# Mutating a minibinder against a DUF4253 domain-containing protein

The target, a DUF4253 domain-containing protein from Enterobacterales, has this sequence: MKQIQNLIENLELCIPGCDSAPMYTPLPTTLEPGTVLDWLYKNLGEQDLMVYEEWTEYSGYTPELKPLKNITLPIDITDFIFNCVENIDWSESNIEPWELPYFIPWLEHINYYLKPHGVRLVNILPFENAYIICLRDDDTLIQKLHLSLEDLGMGINKREPLDQQQVLLELHSIISG

The starting design, a 73-residue helical minibinder, has this sequence: SIEELLEEAMKDLSPEQKEELKKAAEKVIDLIKERNPRLAEFQMELILRLFKNGKITFEELIKYLEKIAEFLQ

Predicted complex (target, then binder):
Amino acid sequence: MKQIQNLIENLELCIPGCDSAPMYTPLPTTLEPGTVLDWLYKNLGEQDLMVYEEWTEYSGYTPELKPLKNITLPIDITDFIFNCVENIDWSESNIEPWELPYFIPWLEHINYYLKPHGVRLVNILPFENAYIICLRDDDTLIQKLHLSLEDLGMGINKREPLDQQQVLLELHSIISG
Amino acid sequence: SIEELLEEAMKDLSPEQKEELKKAAEKVIDLIKERNPRLAEFQMELILRLFKNGKITFEELIKYLEKIAEFLQ
Repeated sequence: MKQIQNLIENLELCIPGCDSAPMYTPLPTTLEPGTVLDWLYKNLGEQDLMVYEEWTEYSGYTPELKPLKNITLPIDITDFIFNCVENIDWSESNIEPWELPYFIPWLEHINYYLKPHGVRLVNILPFENAYIICLRDDDTLIQKLHLSLEDLGMGINKREPLDQQQVLLELHSIISG
Repeated sequence: SIEELLEEAMKDLSPEQKEELKKAAEKVIDLIKERNPRLAEFQMELILRLFKNGKITFEELIKYLEKIAEFLQ
């Protein structure tokens, strides 16, 4: 119970626009990660602060989250990725081209462009990186939230920003090994 | 767009290759409508760009379209 109260306090500090008051009534019935996740998704999802995106079907579009509604990315990330890879020699590749989207650091590159806006997209762990929230881009606050989730057997995939050169190098490593 | 990339891919193909590509592409497009048009659109757009740039062969293009369709099932 004290762990849930601590979690709620850190969520309000970390998530722009979070109203934590409804989260106290009711609290989760157990501290099992699945129960806590369902409770998070109900409360944060109703505020447009958390989305479910099946990672195997995610293709780098900007999630529909309340803190992002007034933000436009300066580039089309899909076009950037195509430009990086469409002329690579795939004859020696470790993967087939149709597999590529499963390995792209989509959120990390979106986060590069979100950095001037002071926000970052992260995943709730474990749950196959399917649950995305938008946090204030503050490593101290993110770490506090991460630790309060770890107390419940959960966590944050921090999705640290990668610039264009870092993404290009990552894609080369994925494709060419 | 997928439509523009398909038109480009077909320009220099034989009638038999055009028919083969059309059938393989239509199968993927139909499956995309049922599952996740954004992911499979990315996959299809990528392999069409690679074919346009001479980075994969026609046989590989068809093979990869069939792989996408198989995965989507």

The site on the target combines hydrophobic side chains, including Phe82, Trp90, Pro97, Trp98, Leu100, Pro101, Tyr102 and Trp106, with the acidic Glu57, Asp79, Glu86 and Glu96. The binder meets it mainly through helices 3 and 4. All structures and binding effects described here come from computation, not from laboratory measurement. Each variant mutates the best design so far and is compared with it.

## Variant 1: Arg38→Glu/Gln43→Thr/Tyr64→Phe

In the binder, Arg38 rests against target Tyr61. Gln43 hydrogen-bonds to the backbone of target Trp98 and touches Pro101, while Tyr64 lies against target Glu96, Pro97 and Trp98.

The combination is predicted to weaken binding severely and is discarded. No reliable bound arrangement emerges. Threonine may be too short to keep the hydrogen bond, and glutamate adds negative charge near an acidic surface, but the individual effects cannot be separated.

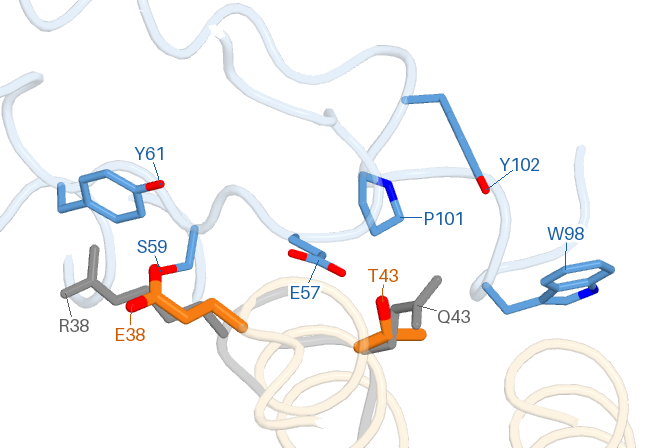
Gln43→Thr and Arg38→Glu near target Tyr61, Trp98 and Pro101, with old side chains in gray, new ones in orange and target residues in blue. In every panel, a dashed line is a polar contact in that particular model; some don't hold up in repeat predictions, and the text doesn't count them.

## Variant 2: Leu39→Phe/Asn53→Phe/Lys67→Phe

Binder Leu39 sits among target Glu57, Ser59, Pro101 and Tyr102. Asn53 hydrogen-bonds to target Asn87 and the Glu86 backbone, and Lys67 forms a salt bridge with target Glu96 while leaning on Trp98.

This variant underperforms badly in silico and is dropped. Its placement on the target is uncertain. Phenylalanine can supply neither those hydrogen bonds nor the salt bridge, and a ring might crowd the space around position 39.

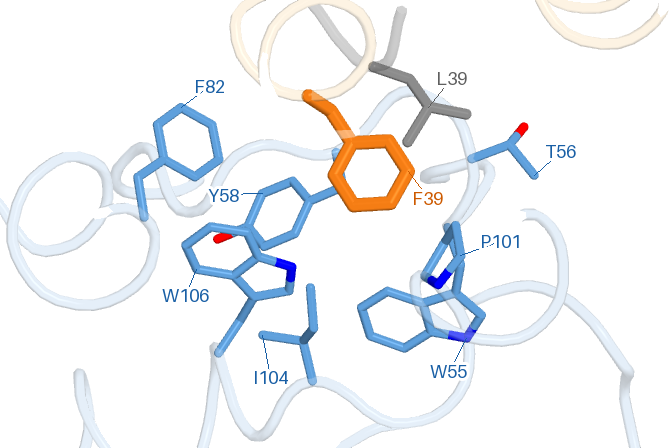
Leu39→Phe with target Thr56, Tyr58, Pro101 and Trp106.

## Variant 3: Arg35→Glu

Arg35, in binder helix 2, forms a salt bridge with target Glu57. Reversing its charge is predicted to be harmless but no improvement, so arginine stays.

Glu35 makes no lasting contact with the target. The salt bridge evidently contributes little, perhaps because water competes well for exposed charges.

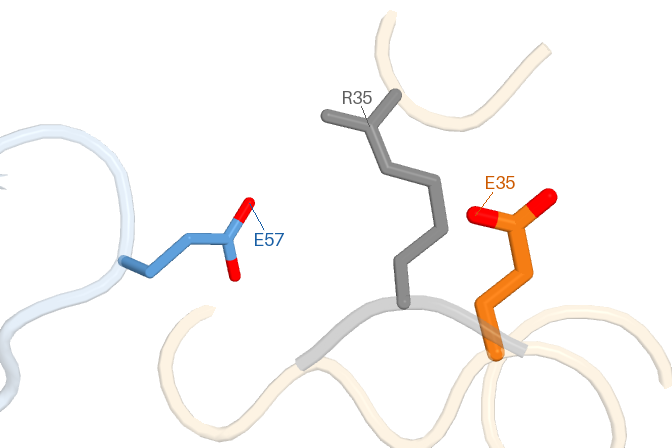
Arg35→Glu with target Glu57.

## Variant 4: Arg38→His

This mutation replaces the binder arginine that lies against target Tyr61. Predicted binding is essentially unchanged, and histidine is not adopted.

His38 touches the same tyrosine. Either flat group, guanidinium or imidazole, can lie against an aromatic ring, so the contact seems not to require a full positive charge.

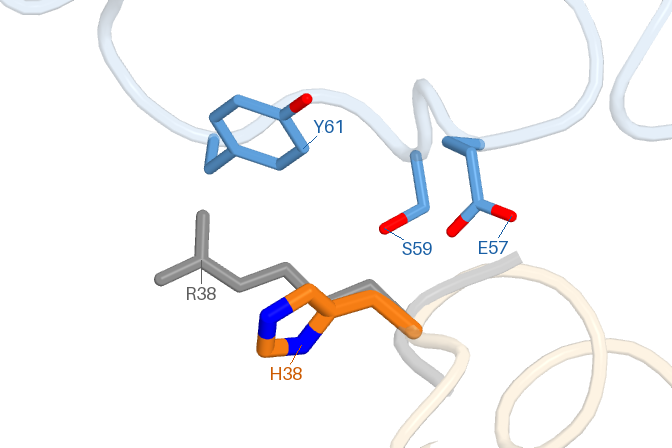
Arg38→His with target Glu57, Ser59 and Tyr61.

## Variant 5: Asn53→Lys

Asn53, at the end of binder helix 3, hydrogen-bonds to target Asn87 and the backbone of Glu86. Lysine here is predicted to strengthen binding, and this variant becomes the best design so far.

Lys53 gives up those hydrogen bonds and lies against target Glu86. No salt bridge appears, but a positive charge near an acidic patch may help at longer range. Losing hydrogen bonds need not make a design worse.

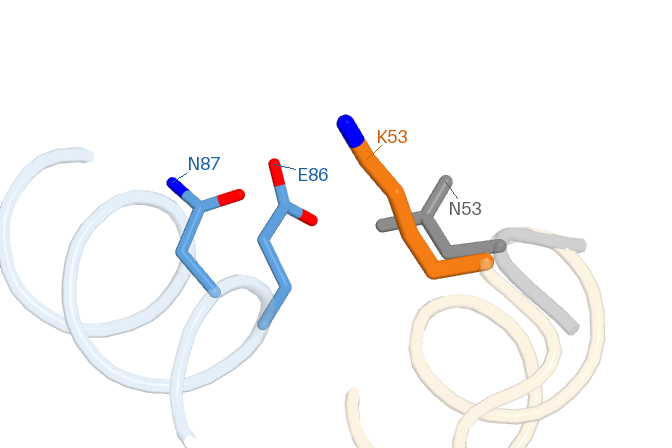
Asn53→Lys with target Glu86 and Asn87.

## Variant 6: Arg35→Lys

In the model that carries Lys53, binder Arg35 no longer holds a steady contact with the target. Exchanging it for lysine leaves performance in silico about level, and the mutation is set aside.

Lys35 also stays clear of the target. Together with variant 3, this suggests that position 35 is indifferent to charge.

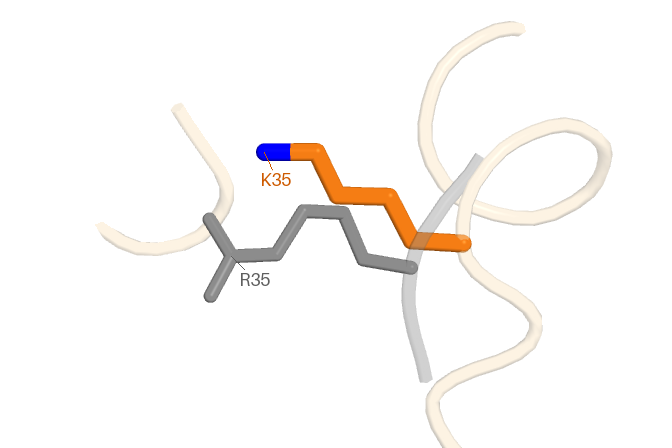
Arg35→Lys, with no target residue near enough to be shown.

## Variant 7: Arg35→Lys/Ala69→Phe/Phe71→His

Neither Arg35 nor Ala69 of the binder engages the target, and Phe71, in helix 4, now only grazes target Tyr102. The triple mutant outperforms the best design so far in silico, and all three mutations are carried forward.

His71 hydrogen-bonds to target Tyr102, while Lys35 and Phe69 make no stable target contact. Histidine keeps a flat ring and adds polar atoms, which may suit the tyrosine hydroxyl. Lys35 did little alone, but Phe69 could help by stabilizing the binder itself, so the gain cannot be assigned to His71.

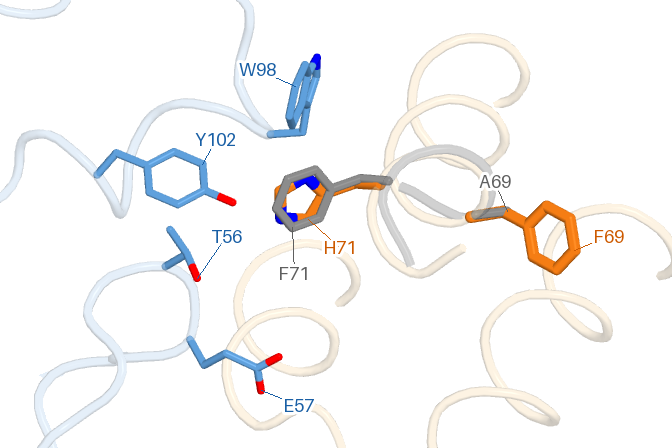
Phe71→His and Ala69→Phe, with target Glu57, Trp98 and Tyr102.

## Variant 8: Glu45→Pro

Glu45 lies in the middle of binder helix 3, against target Phe82. Proline is predicted to be very harmful and is rejected.

The model no longer settles on a dependable complex. Proline lacks the backbone NH needed for helical hydrogen bonding, so it probably distorts the helix that carries much of the interface.

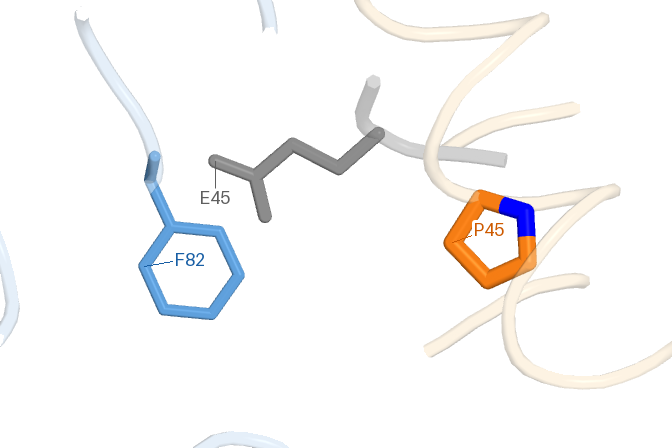
Glu45→Pro with target Phe82.

## Variant 9: Glu26→Gln

Glu26, in binder helix 2, has no regular partner on the target. Removing its charge has little predicted effect on binding, so glutamate remains.

Gln26 likewise makes no contact. A side chain of similar size away from the site would be expected to change little.

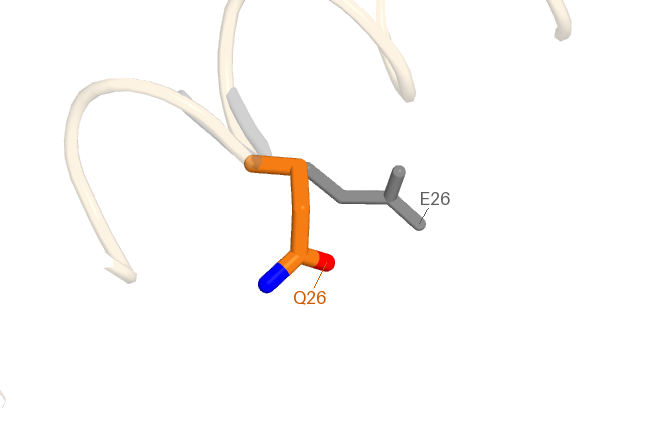
Glu26→Gln, with no target residue within drawing range.

## Variant 10: Leu61→Ala

Leu61 belongs to binder helix 4 but does not engage the target. The alanine variant performs about as well in silico and is not taken further.

Ala61 is also out of contact. Alanine favors helices, which may help the modelled fold tolerate the smaller side chain.

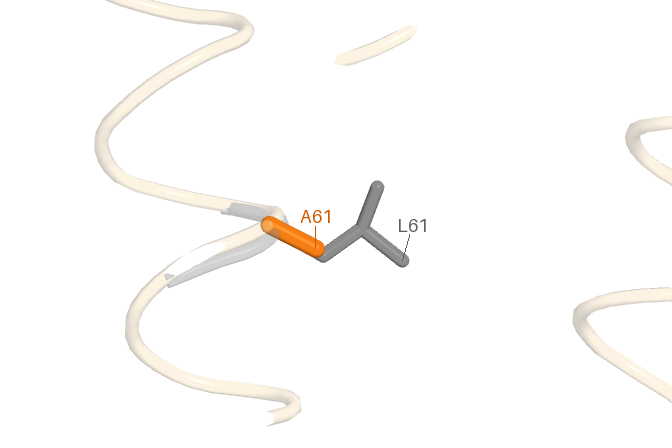
Leu61→Ala, with no target residue close by.

## Variant 11: Glu45→Arg/Lys55→Glu/Ile56→Leu

Binder Glu45 touches target Phe82. In the loop after helix 3, Lys55 rests on target Asn87 and Ile56 brushes target Pro97.

Together these mutations are predicted to diminish binding sharply, and none is kept. There is no trustworthy complex to inspect. Glu55 might be repelled by target Glu86, or Leu56 might reshape the loop, and a role for Arg45 cannot be excluded.

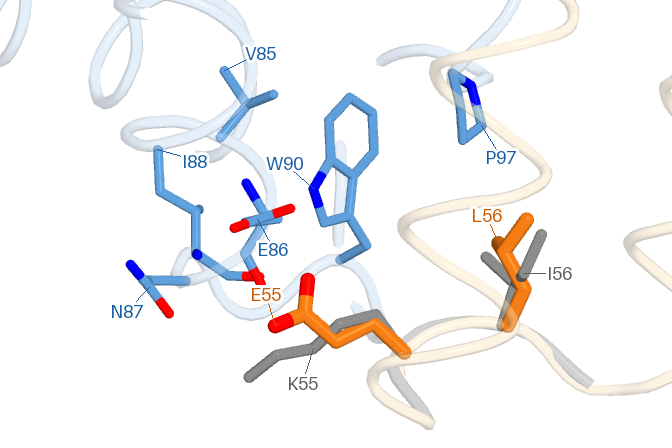
Lys55→Glu and Ile56→Leu, overlaid on the earlier design's pose, with target Glu86, Asn87, Trp90 and Pro97.

## Variant 12: Ile47→Val

Ile47, in binder helix 3, makes only glancing contact with target Pro97 and Trp98. Valine is predicted to be neutral, and isoleucine is retained.

Val47 still skims target Pro97 but no longer reaches Trp98. That contact was marginal, which probably explains why losing a methyl group costs so little.

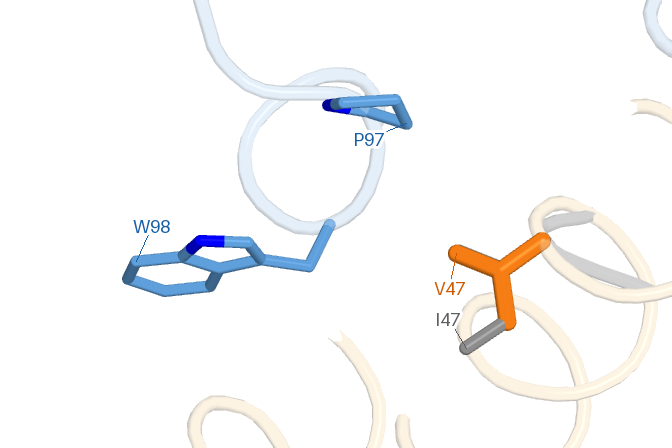
Ile47→Val with target Pro97 and Trp98.

## Variant 13: Leu46→Phe

Binder Leu46 nestles among target Phe82, Pro97 and Leu100. The larger residue neither outperforms nor underperforms it appreciably in silico, so leucine stays.

Phe46 keeps those partners and also reaches target Val85, Glu86 and Trp90. Elsewhere, binder Phe42 gains contact with target Leu100 and Ile47 settles against target Pro97, but binder Gln43 loses its packing against target Trp98. The pocket appears to accept either hydrophobic residue, and more contact does not guarantee a better design.

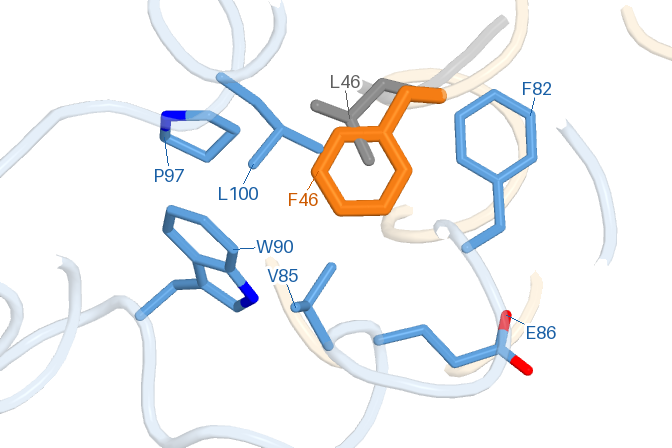
Leu46→Phe among target Phe82, Val85, Trp90, Pro97 and Leu100.

## Variant 14: Glu45→Asn/Lys55→Ala/Ile68→Ser

Binder Glu45, Lys55 and Ile68 lie against target Phe82, Asn87 and Trp98, respectively. A large loss of binding is predicted for this combination, which is abandoned.

Asn45 still touches target Phe82, but Ala55 loses its contact and Ser68 hardly reaches target Trp98. Binder Tyr64 also slips off that tryptophan and Gln43 off target Pro101, although His71 gains packing against target Tyr102. Poorer coverage of Trp98 is a plausible cause, but asparagine and serine are also weak helix formers, and no mutation is tested alone.

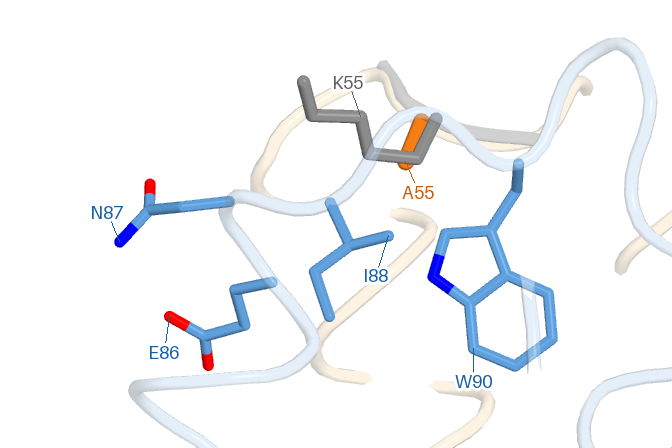
Lys55→Ala with target Glu86, Asn87, Ile88 and Trp90.

## Variant 15: Phe42→Leu/Leu46→Asp/Arg49→Val

These binder residues line one face of helix 3. Phe42 fits among target Thr78, Phe82, Pro101, Ile104 and Trp106, and Leu46 occupies the neighboring pocket. Arg49 forms salt bridges with target Asp79 and Glu86 and lies across Phe82.

The variant is predicted to be highly harmful to binding and is not kept. No credible binding mode is found. Shrinking an aromatic side chain, putting a charge in a hydrophobic pocket and removing salt bridges could each contribute.

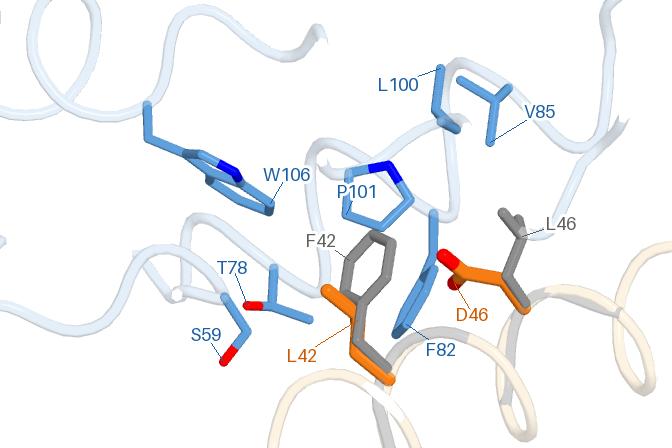
Phe42→Leu and Leu46→Asp, overlaid on the earlier design's pose, with target Phe82, Leu100, Pro101 and Trp106.

## Variant 16: Pro37→Ser

Pro37, in the binder loop before helix 3, lightly touches target Glu57. Serine is predicted to boost binding and is carried forward.

Ser37 touches the same residue just as lightly, so the contacts do not explain the gain. A less constrained backbone is one possibility.

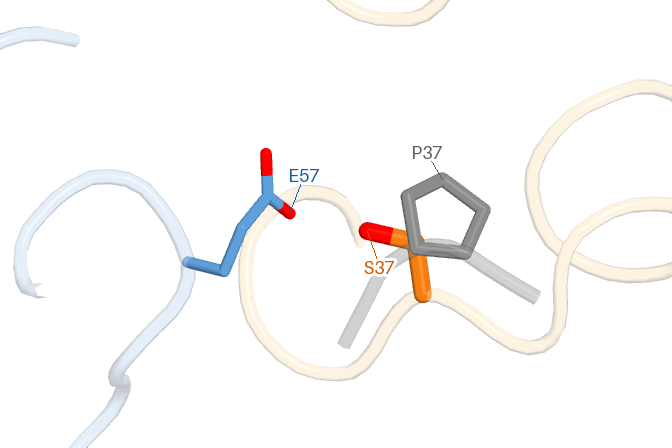
Pro37→Ser with target Glu57.

## The resulting design

Variant 16 is the best design overall, with this sequence: SIEELLEEAMKDLSPEQKEELKKAAEKVIDLIKEKNSRLAEFQMELILRLFKKGKITFEELIKYLEKIFEHLQ

It carries Arg35→Lys/Pro37→Ser/Asn53→Lys/Ala69→Phe/Phe71→His and far outperforms the starting design in silico, with a confidently predicted interface. In this model His71 rests against target Trp98, and its hydrogen bond to Tyr102 is no longer seen.

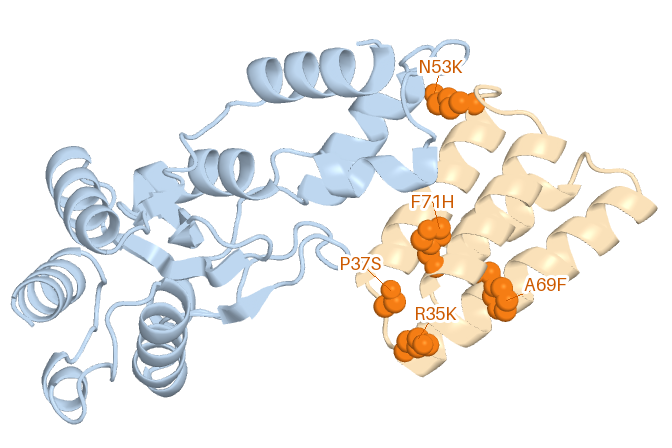
The final complex, with the target in pale blue, the binder in pale orange and side chains that differ from the start as orange spheres.

## What this target wants from a binder

The predictions favor an unbroken helix 3 that presents hydrophobic side chains to the surface around target Phe82, Leu100 and Pro101. Binder Leu39, Phe42, Leu46 and Leu50 do this, and position 46 also accepts phenylalanine. Target Trp98 is covered by binder Tyr64, Lys67, Ile68 and His71, while Gln43 hydrogen-bonds to its backbone.

Around this core, the models favor positive side chains facing the target's acids: Arg49 at Asp79 and Glu86, Lys53 beside Glu86, and Lys63 at Glu96. Serine is preferred to proline at binder position 37, whereas positions 26, 35, 38, 47 and 61 each tolerate at least one alternative.

The predictions argue most directly against proline in the middle of helix 3. Evidence from combined mutations also cautions against a charge at binder position 46, smaller residues at 42, 43 or 68, acids at 38 or 55, and phenylalanine in place of polar contacts at 53 or 67.